The target is 50S ribosomal protein L29 from Thermococcus.

Target sequence: MENLKLIQKKLEVVKKHKELLMLEEAKLIRMMYQRKAGVSKKLAVVKREKFMALAQEAKLLRILKQNGYPAV

Starting nanobody binder, numbered sequentially along the chain: QVQLQESGGGLVQPGGSLRLSCAASGFTSDRYLMSWVRQAPGEGREWVSSIRWSSGTTFYADSVKGRFTIARDNVKNTLYLLMDSLKSDDTAVYYCARFDMGTAEVSWGQGTQVTVSS

Structure prediction before any mutation:
Amino acid sequence: MENLKLIQKKLEVVKKHKELLMLEEAKLIRMMYQRKAGVSKKLAVVKREKFMALAQEAKLLRILKQNGYPAV
Amino acid sequence: QVQLQESGGGLVQPGGSLRLSCAASGFTSDRYLMSWVRQAPGEGREWVSSIRWSSGTTFYADSVKGRFTIARDNVKNTLYLLMDSLKSDDTAVYYCARFDMGTAEVSWGQGTQVTVSS
């Protein structure tokens, strides 16, 4: 059984990173319409990192939910 | 695996400066975000600043913008937080944290105490 305080700390970091990636993604989409070079490659990297952050957020939330119920 | 060790905390007067360091070991990937998070006594944790390691893109909480600077040293694999114009409200334990985008691993350091007292 994992330490719930540690899981909460990890979740806070993952959620913040997800938020920052979403902001970066929005900025890169706007820059794409400005025809700046290299935006397409940067956007692909940010989207992949956002997906990883979303997946880890879901995993950590699932652990917290499982440990918030009485063991049966 | 990844180990994070903070240092550089101490006691300073208001208006003073400190540089915090976070040494990371046990990896060579550059696909991660590193963050500074602080916690004052009796309060929740507050995100301070982050840097995307590969690009050097930086992010700051509004409470520290213009006073704090996050930086990296790719050779030493070390994260820094340069804190200027320190206020009593900056008193806290400062933690570094790392989220590896390749492995989804999250690491959290032990913390370093910063005390701003007149």

All structures and binding effects described here were computed, not measured.

## Trial 1: Position 59

The mutation Phe59→Thr replaced a ring in the binder's CDR2 that rested on target Leu20. Predicted affinity fell sharply, and the starting design remained the running best. No reliable binding pose emerged, probably because a small, polar threonine could not cover the leucine.

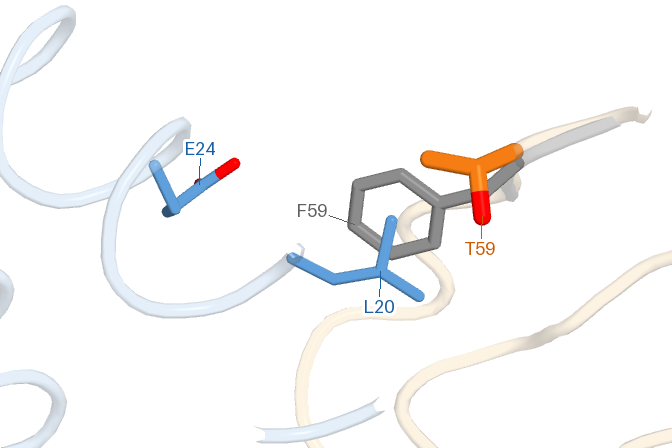
Phe59→Thr overlaid on the earlier pose near target Leu20 and Glu24, with the old side chain gray, the new one orange and target residues blue. These views use one predicted model apiece and draw its polar contacts as dashes; the text follows the consensus of the predictions, so the two can differ.

## Trial 2: Position 52

Arg52→Asn removed a CDR2 salt bridge to target Glu49. Predicted affinity rose, making this variant the running best. The asparagine only grazed target Leu21, Glu24 and Glu49, so the benefit may have arisen elsewhere: binder Thr57 gained a hydrogen bond to Glu24, while binder Phe99 and Met101 reached target Met52 and Leu21, respectively.

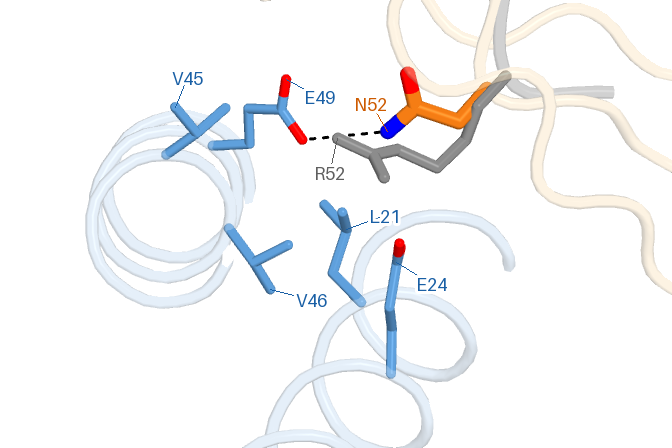
Arg52→Asn beside target Leu21, Glu24 and Glu49.

## Trial 3: Positions 33, 52 and 99

Leu33→Tyr, Asn52→Arg and Phe99→Tyr came together. In CDR1, Leu33 had touched target His17 and Leu21; Asn52 had made only glancing contacts; and in CDR3, Phe99 had met target Val14, His17, Met52, Ala53 and Gln56. Predicted affinity rose greatly, and all three were carried forward.

Tyr33 lay against target His17, Leu20 and Leu21 and hydrogen-bonded to Glu24. Arg52 bridged target Glu24 and Glu49, Tyr99 covered target Val13, Val14 and His17, and binder Ser50 gained a hydrogen bond to His17. Tyrosine plausibly suited a hydrophobic patch with an acidic edge, but no single mutation could be credited.

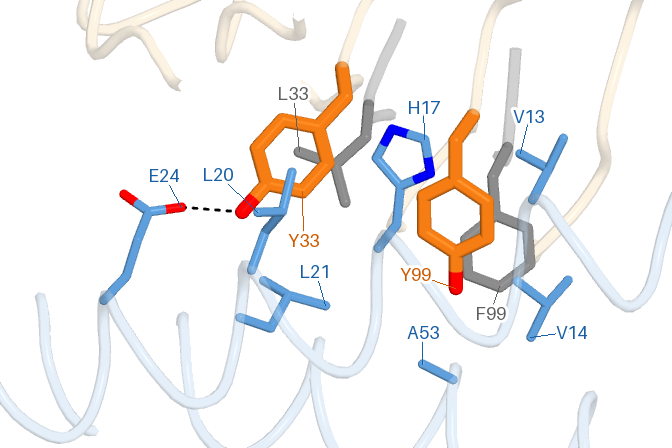
Phe99→Tyr and Leu33→Tyr among target Val13, Val14, His17, Leu20, Leu21 and Glu24.

## Trial 4: Position 52

Arg52→Tyr exchanged the binder's link to target Glu24 and Glu49 for a neutral ring. Predicted affinity fell. The tyrosine touched target Leu21 and hydrogen-bonded to His17, which apparently did not repay the loss of the salt bridges and of binder Tyr33's hydrogen bond to Glu24.

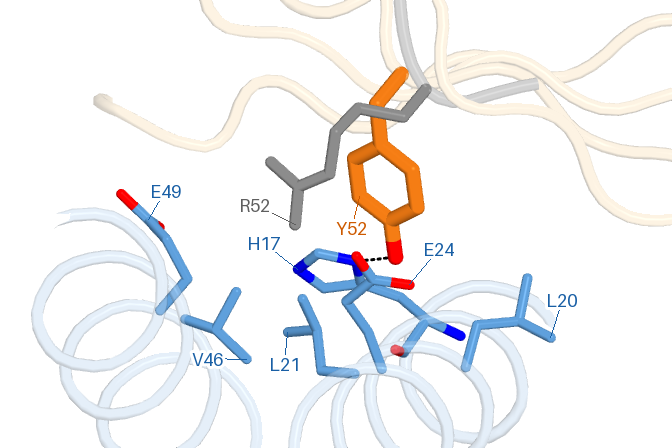
Arg52→Tyr with target His17, Leu21, Glu24 and Glu49.

## Trial 5: Position 102

Gly102→Gln added a side chain where CDR3 just brushed target Met52. Predicted affinity held about level, and the mutation was not kept. Glutamine made the same marginal contact, suggesting that it had little to grip.

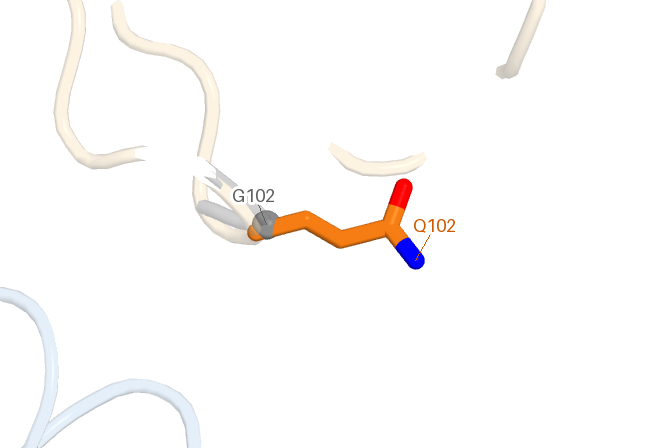
Gly102→Gln, with no target residue near enough to draw.

## Trial 6: Positions 33, 52 and 99

Tyr33→Ile, Arg52→Phe and Tyr99→Arg replaced both binder rings on target His17, along with the arginine bridging target Glu24 and Glu49. A steep fall in predicted affinity followed, and the binder could not be placed with confidence. Lost packing and lost charge pairing may both have contributed.

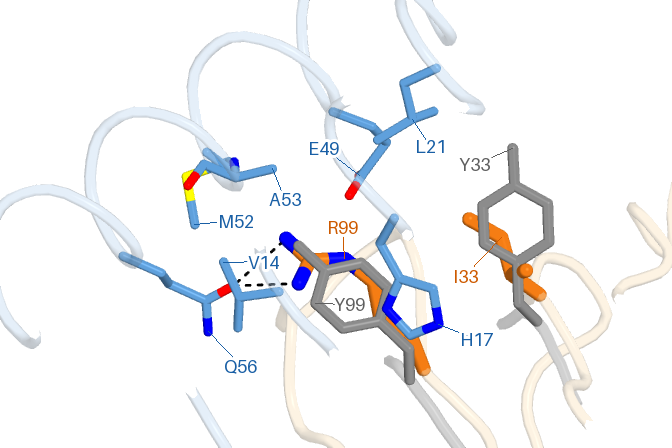
Tyr99→Arg and Tyr33→Ile near target Val14, His17, Leu21 and Glu49.

## Trial 7: Position 106

Val106→Phe enlarged a CDR3 residue nestled against target Lys10 and Val13. Predicted affinity fell heavily. No dependable pose was found, perhaps because the ring was too bulky for the space valine had filled.

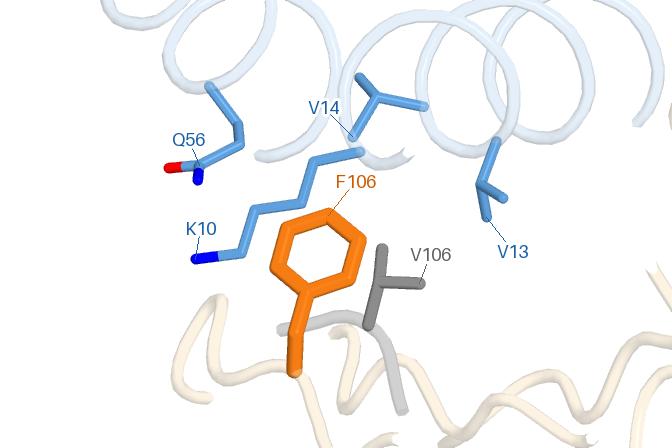
Val106→Phe beside target Lys10, Val13, Val14 and Gln56.

## Trial 8: Position 101

Binder Met101 lay against target Glu49. With Met101→Asp, predicted affinity fell. Aspartate hydrogen-bonded to target His17, but binder Ser35 and Ser50 lost their own bonds to that histidine. The new negative charge also sat close to Glu49, making repulsion a likely cost.

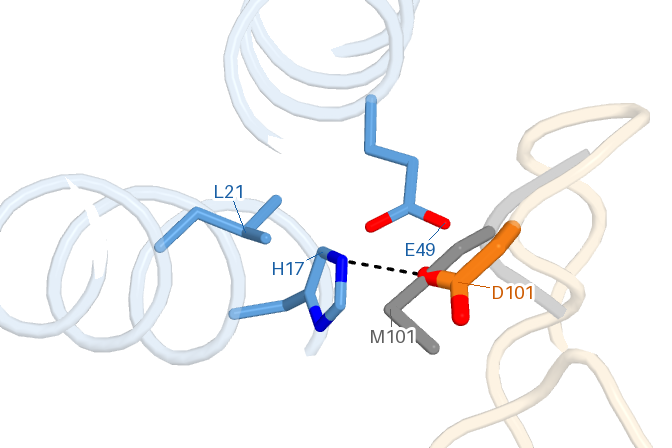
Met101→Asp with target His17, Leu21 and Glu49.

## Trial 9: Position 59

Phe59→Leu replaced the binder ring that now spanned target Leu20, Leu23 and Glu24. The fall in predicted affinity was large, leaving no trustworthy pose. Hydrophobic character alone seemed insufficient here.

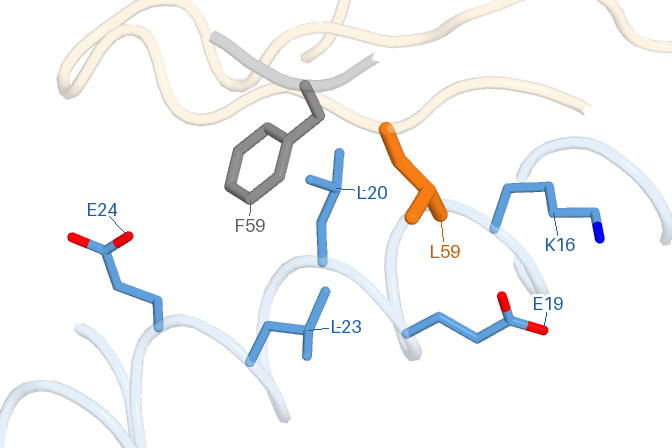
Phe59→Leu near target Leu20, Leu23 and Glu24.

## Trial 10: Position 59

Phe59→Ile put a β-branched side chain in place of the same ring on target Leu20, Leu23 and Glu24. Predicted affinity again fell sharply, and the pose was uncertain. Together with threonine and leucine, this suggested that the helix surface favored a broad, flat partner.

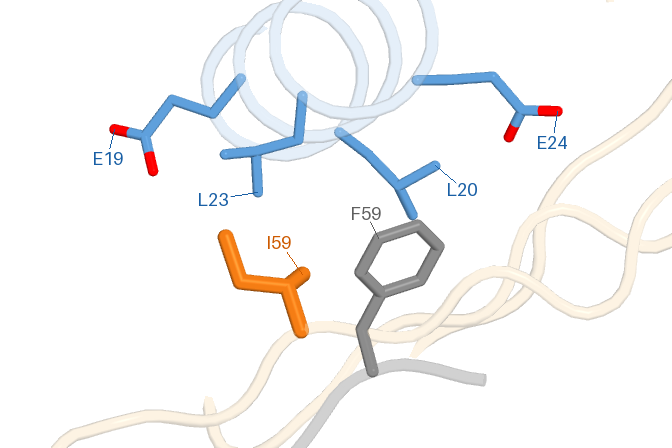
Phe59→Ile near target Glu19, Leu20, Leu23 and Glu24.

## Trial 11: Position 103

Thr103→Glu altered a CDR3 residue that scarcely reached target Met52. Predicted affinity was essentially unchanged, and the running best stood. The glutamate found no lasting partner, which probably explained the tolerance, although binder Tyr33 traded its contacts with target Leu20, Leu21 and Glu24 for Glu49.

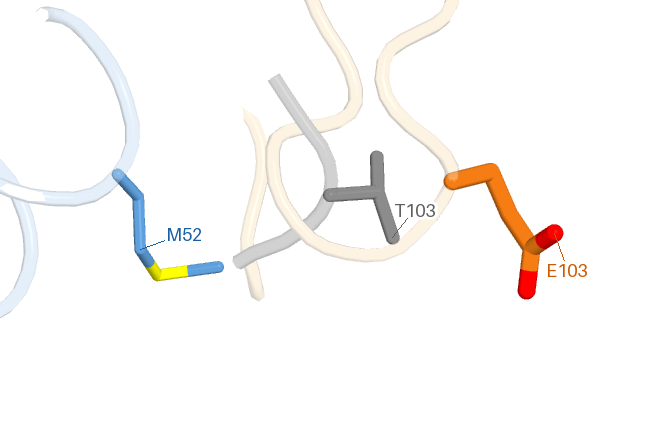
Thr103→Glu beside target Met52.

## Trial 12: Position 101

Met101→Phe replaced the binder's flexible side chain on target Glu49 with a ring. Predicted affinity rose, and the variant became the running best. Phenylalanine touched the same glutamate, so the contacts did not explain the gain; a stiffer, broader side chain may simply have fitted better.

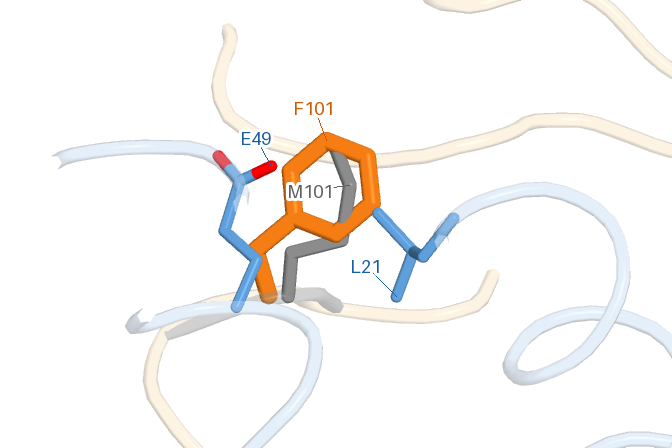
Met101→Phe with target Leu21 and Glu49.

## Trial 13: Positions 52, 59 and 103

Arg52→Tyr, Phe59→Leu and Thr103→Val were combined. On the target, the arginine had paired with Glu24 and Glu49, the phenylalanine had covered Leu20 and Glu24, and the threonine had skimmed Met52. Predicted affinity fell far below the running best, with no reliable pose. The first two mutations had each been unfavorable alone and plausibly remained so together.

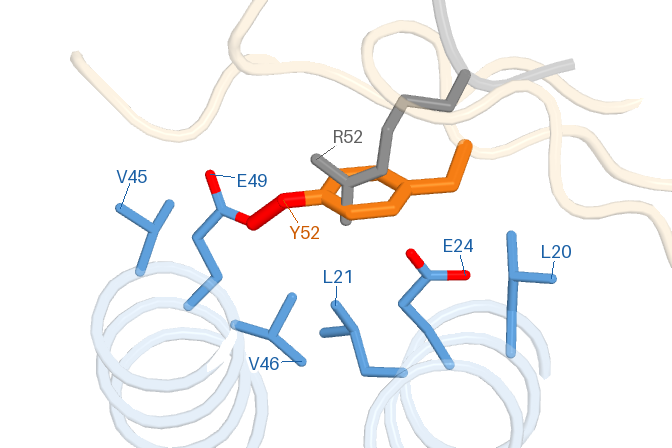
Arg52→Tyr among target Leu20, Leu21, Glu24 and Glu49.

## Trial 14: Positions 52, 104 and 106

Arg52→Ser, Ala104→Val and Val106→Gly changed three binder contacts. The arginine had bridged target Glu24 and Glu49, the alanine had held target Gln56 through packing and a backbone hydrogen bond, and the valine had met target Lys10 and Val13. Predicted affinity fell steeply, and no convincing complex emerged. Lost salt bridges, crowding at 104 and a gap at 106 were all possible causes.

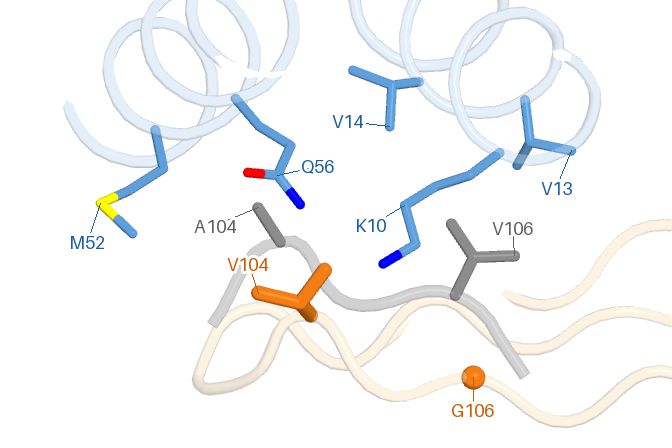
Ala104→Val and Val106→Gly overlaid on the earlier pose near target Lys10, Val13 and Gln56.

## Trial 15: Position 52

Arg52→His shortened the binder side chain reaching target Glu24 and Glu49. The result was a fall in predicted affinity. Histidine offered only a hydrogen bond to Glu49, and binder Tyr33 and Phe59 lost their hold on Glu24. In this setting, a mostly neutral ring probably lacked the charge and reach to engage both acids.

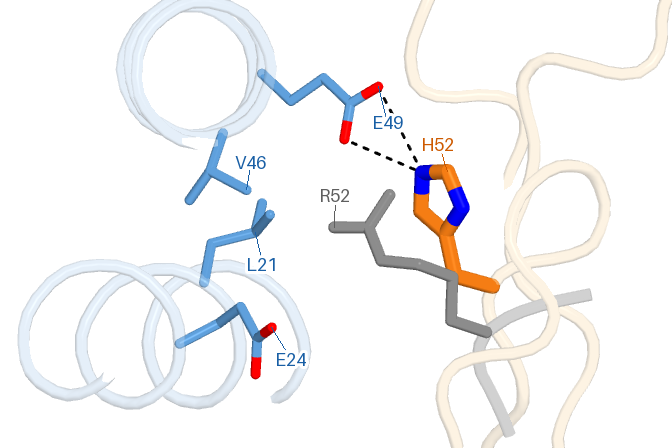
Arg52→His with target Leu21, Glu24, Val46 and Glu49.

## Trial 16: Position 106

Val106→Thr swapped a methyl for a hydroxyl where the binder met target Lys10 and Val13. Predicted affinity fell. Threonine kept Val13 but lost Lys10, and binder Ser50 no longer bonded to target His17. Since the shape was nearly preserved, polarity was the likely cost.

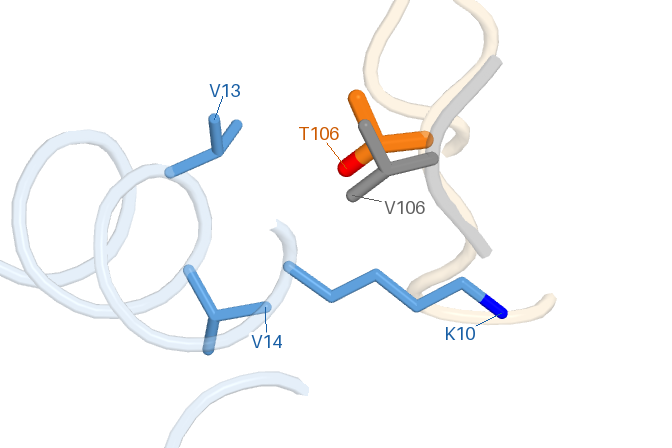
Val106→Thr beside target Lys10, Val13 and Val14.

## Trial 17: Positions 59, 102 and 105

Phe59→Tyr, Gly102→Arg and Glu105→Ser altered, respectively, the ring on target Leu20 and Glu24, a faint contact with target Met52 and a salt bridge to target Lys10. Together they made predicted affinity fall. Tyrosine kept the packing and added a hydrogen bond to Glu24, arginine stayed peripheral, and serine had no steady partner. The missing salt bridge may have mattered, as may binder Trp47's lost contact with Leu20.

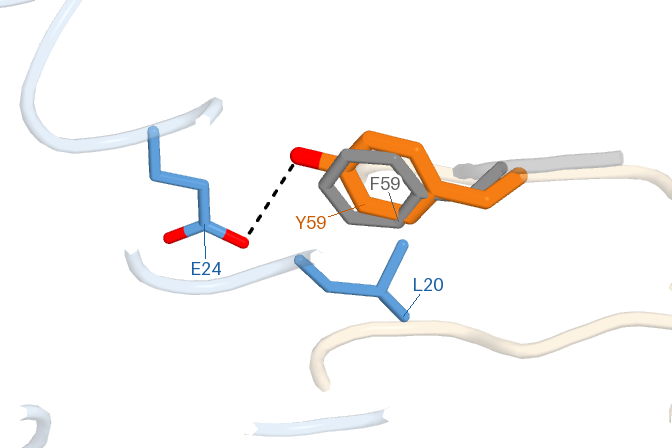
Phe59→Tyr with target Leu20 and Glu24.

## Trial 18: Positions 33, 59 and 99

Tyr33→Met, Phe59→Met and Tyr99→Phe changed binder rings that together covered target His17, Leu20, Leu21 and Glu24. Predicted affinity fell by a wide margin. Met33 retained only target His17, Met59 touched target Glu19 and Leu20, and Phe99 met target Val14, His17, Ala53 and Gln56. Reduced aromatic packing and lost polar bonds probably contributed, though the mutations' effects could not be separated.

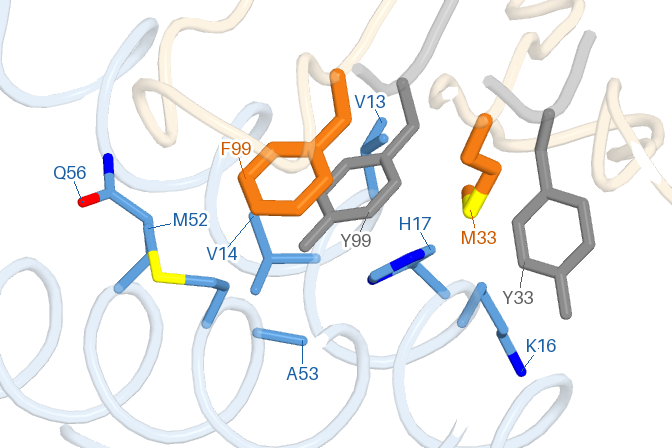
Tyr99→Phe and Tyr33→Met among target Val14, His17, Ala53 and Gln56.

## What the target wants from a binder

The best design overall came from trial 12: QVQLQESGGGLVQPGGSLRLSCAASGFTSDRYYMSWVRQAPGEGREWVSSIRWSSGTTFYADSVKGRFTIARDNVKNTLYLLMDSLKSDDTAVYYCARYDFGTAEVSWGQGTQVTVSS

It differed from the start by Leu33→Tyr, Phe99→Tyr and Met101→Phe, and its predicted affinity was far higher.

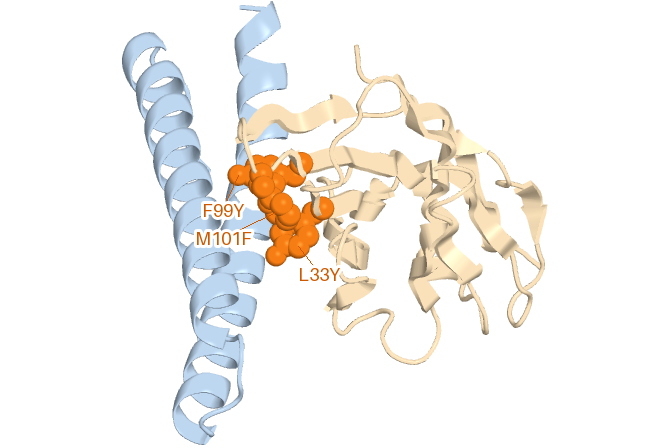
The final complex, with the target pale blue, the binder pale orange and side chains that differ from the start as orange spheres.

The predictions favored aromatic cover for the target's helices: binder Phe59 on Leu20, Tyr33 across His17, Leu20 and Leu21 with a hydrogen bond to Glu24, Tyr99 on His17, and Phe101 against Glu49. At binder position 106, they favored a compact, nonpolar valine. Alongside Tyr33, Arg52 bridged the two target glutamates and outperformed tyrosine and histidine, although asparagine had been preferred in the starting design.

Binder Ala104 and Glu105 engaged target Gln56 and Lys10 but were never varied alone. Framework Arg45, Trp47 and Trp108 lined the target from Lys9 to Leu20 and went untested, while single mutations at binder positions 102 and 103 made little difference.

The predictions argued against giving the binder a nonaromatic residue at 59, an acid at 101, or a bulky or polar side chain at 106. They also showed that a new hydrogen bond could be a poor trade when existing packing or salt bridges were lost along the way.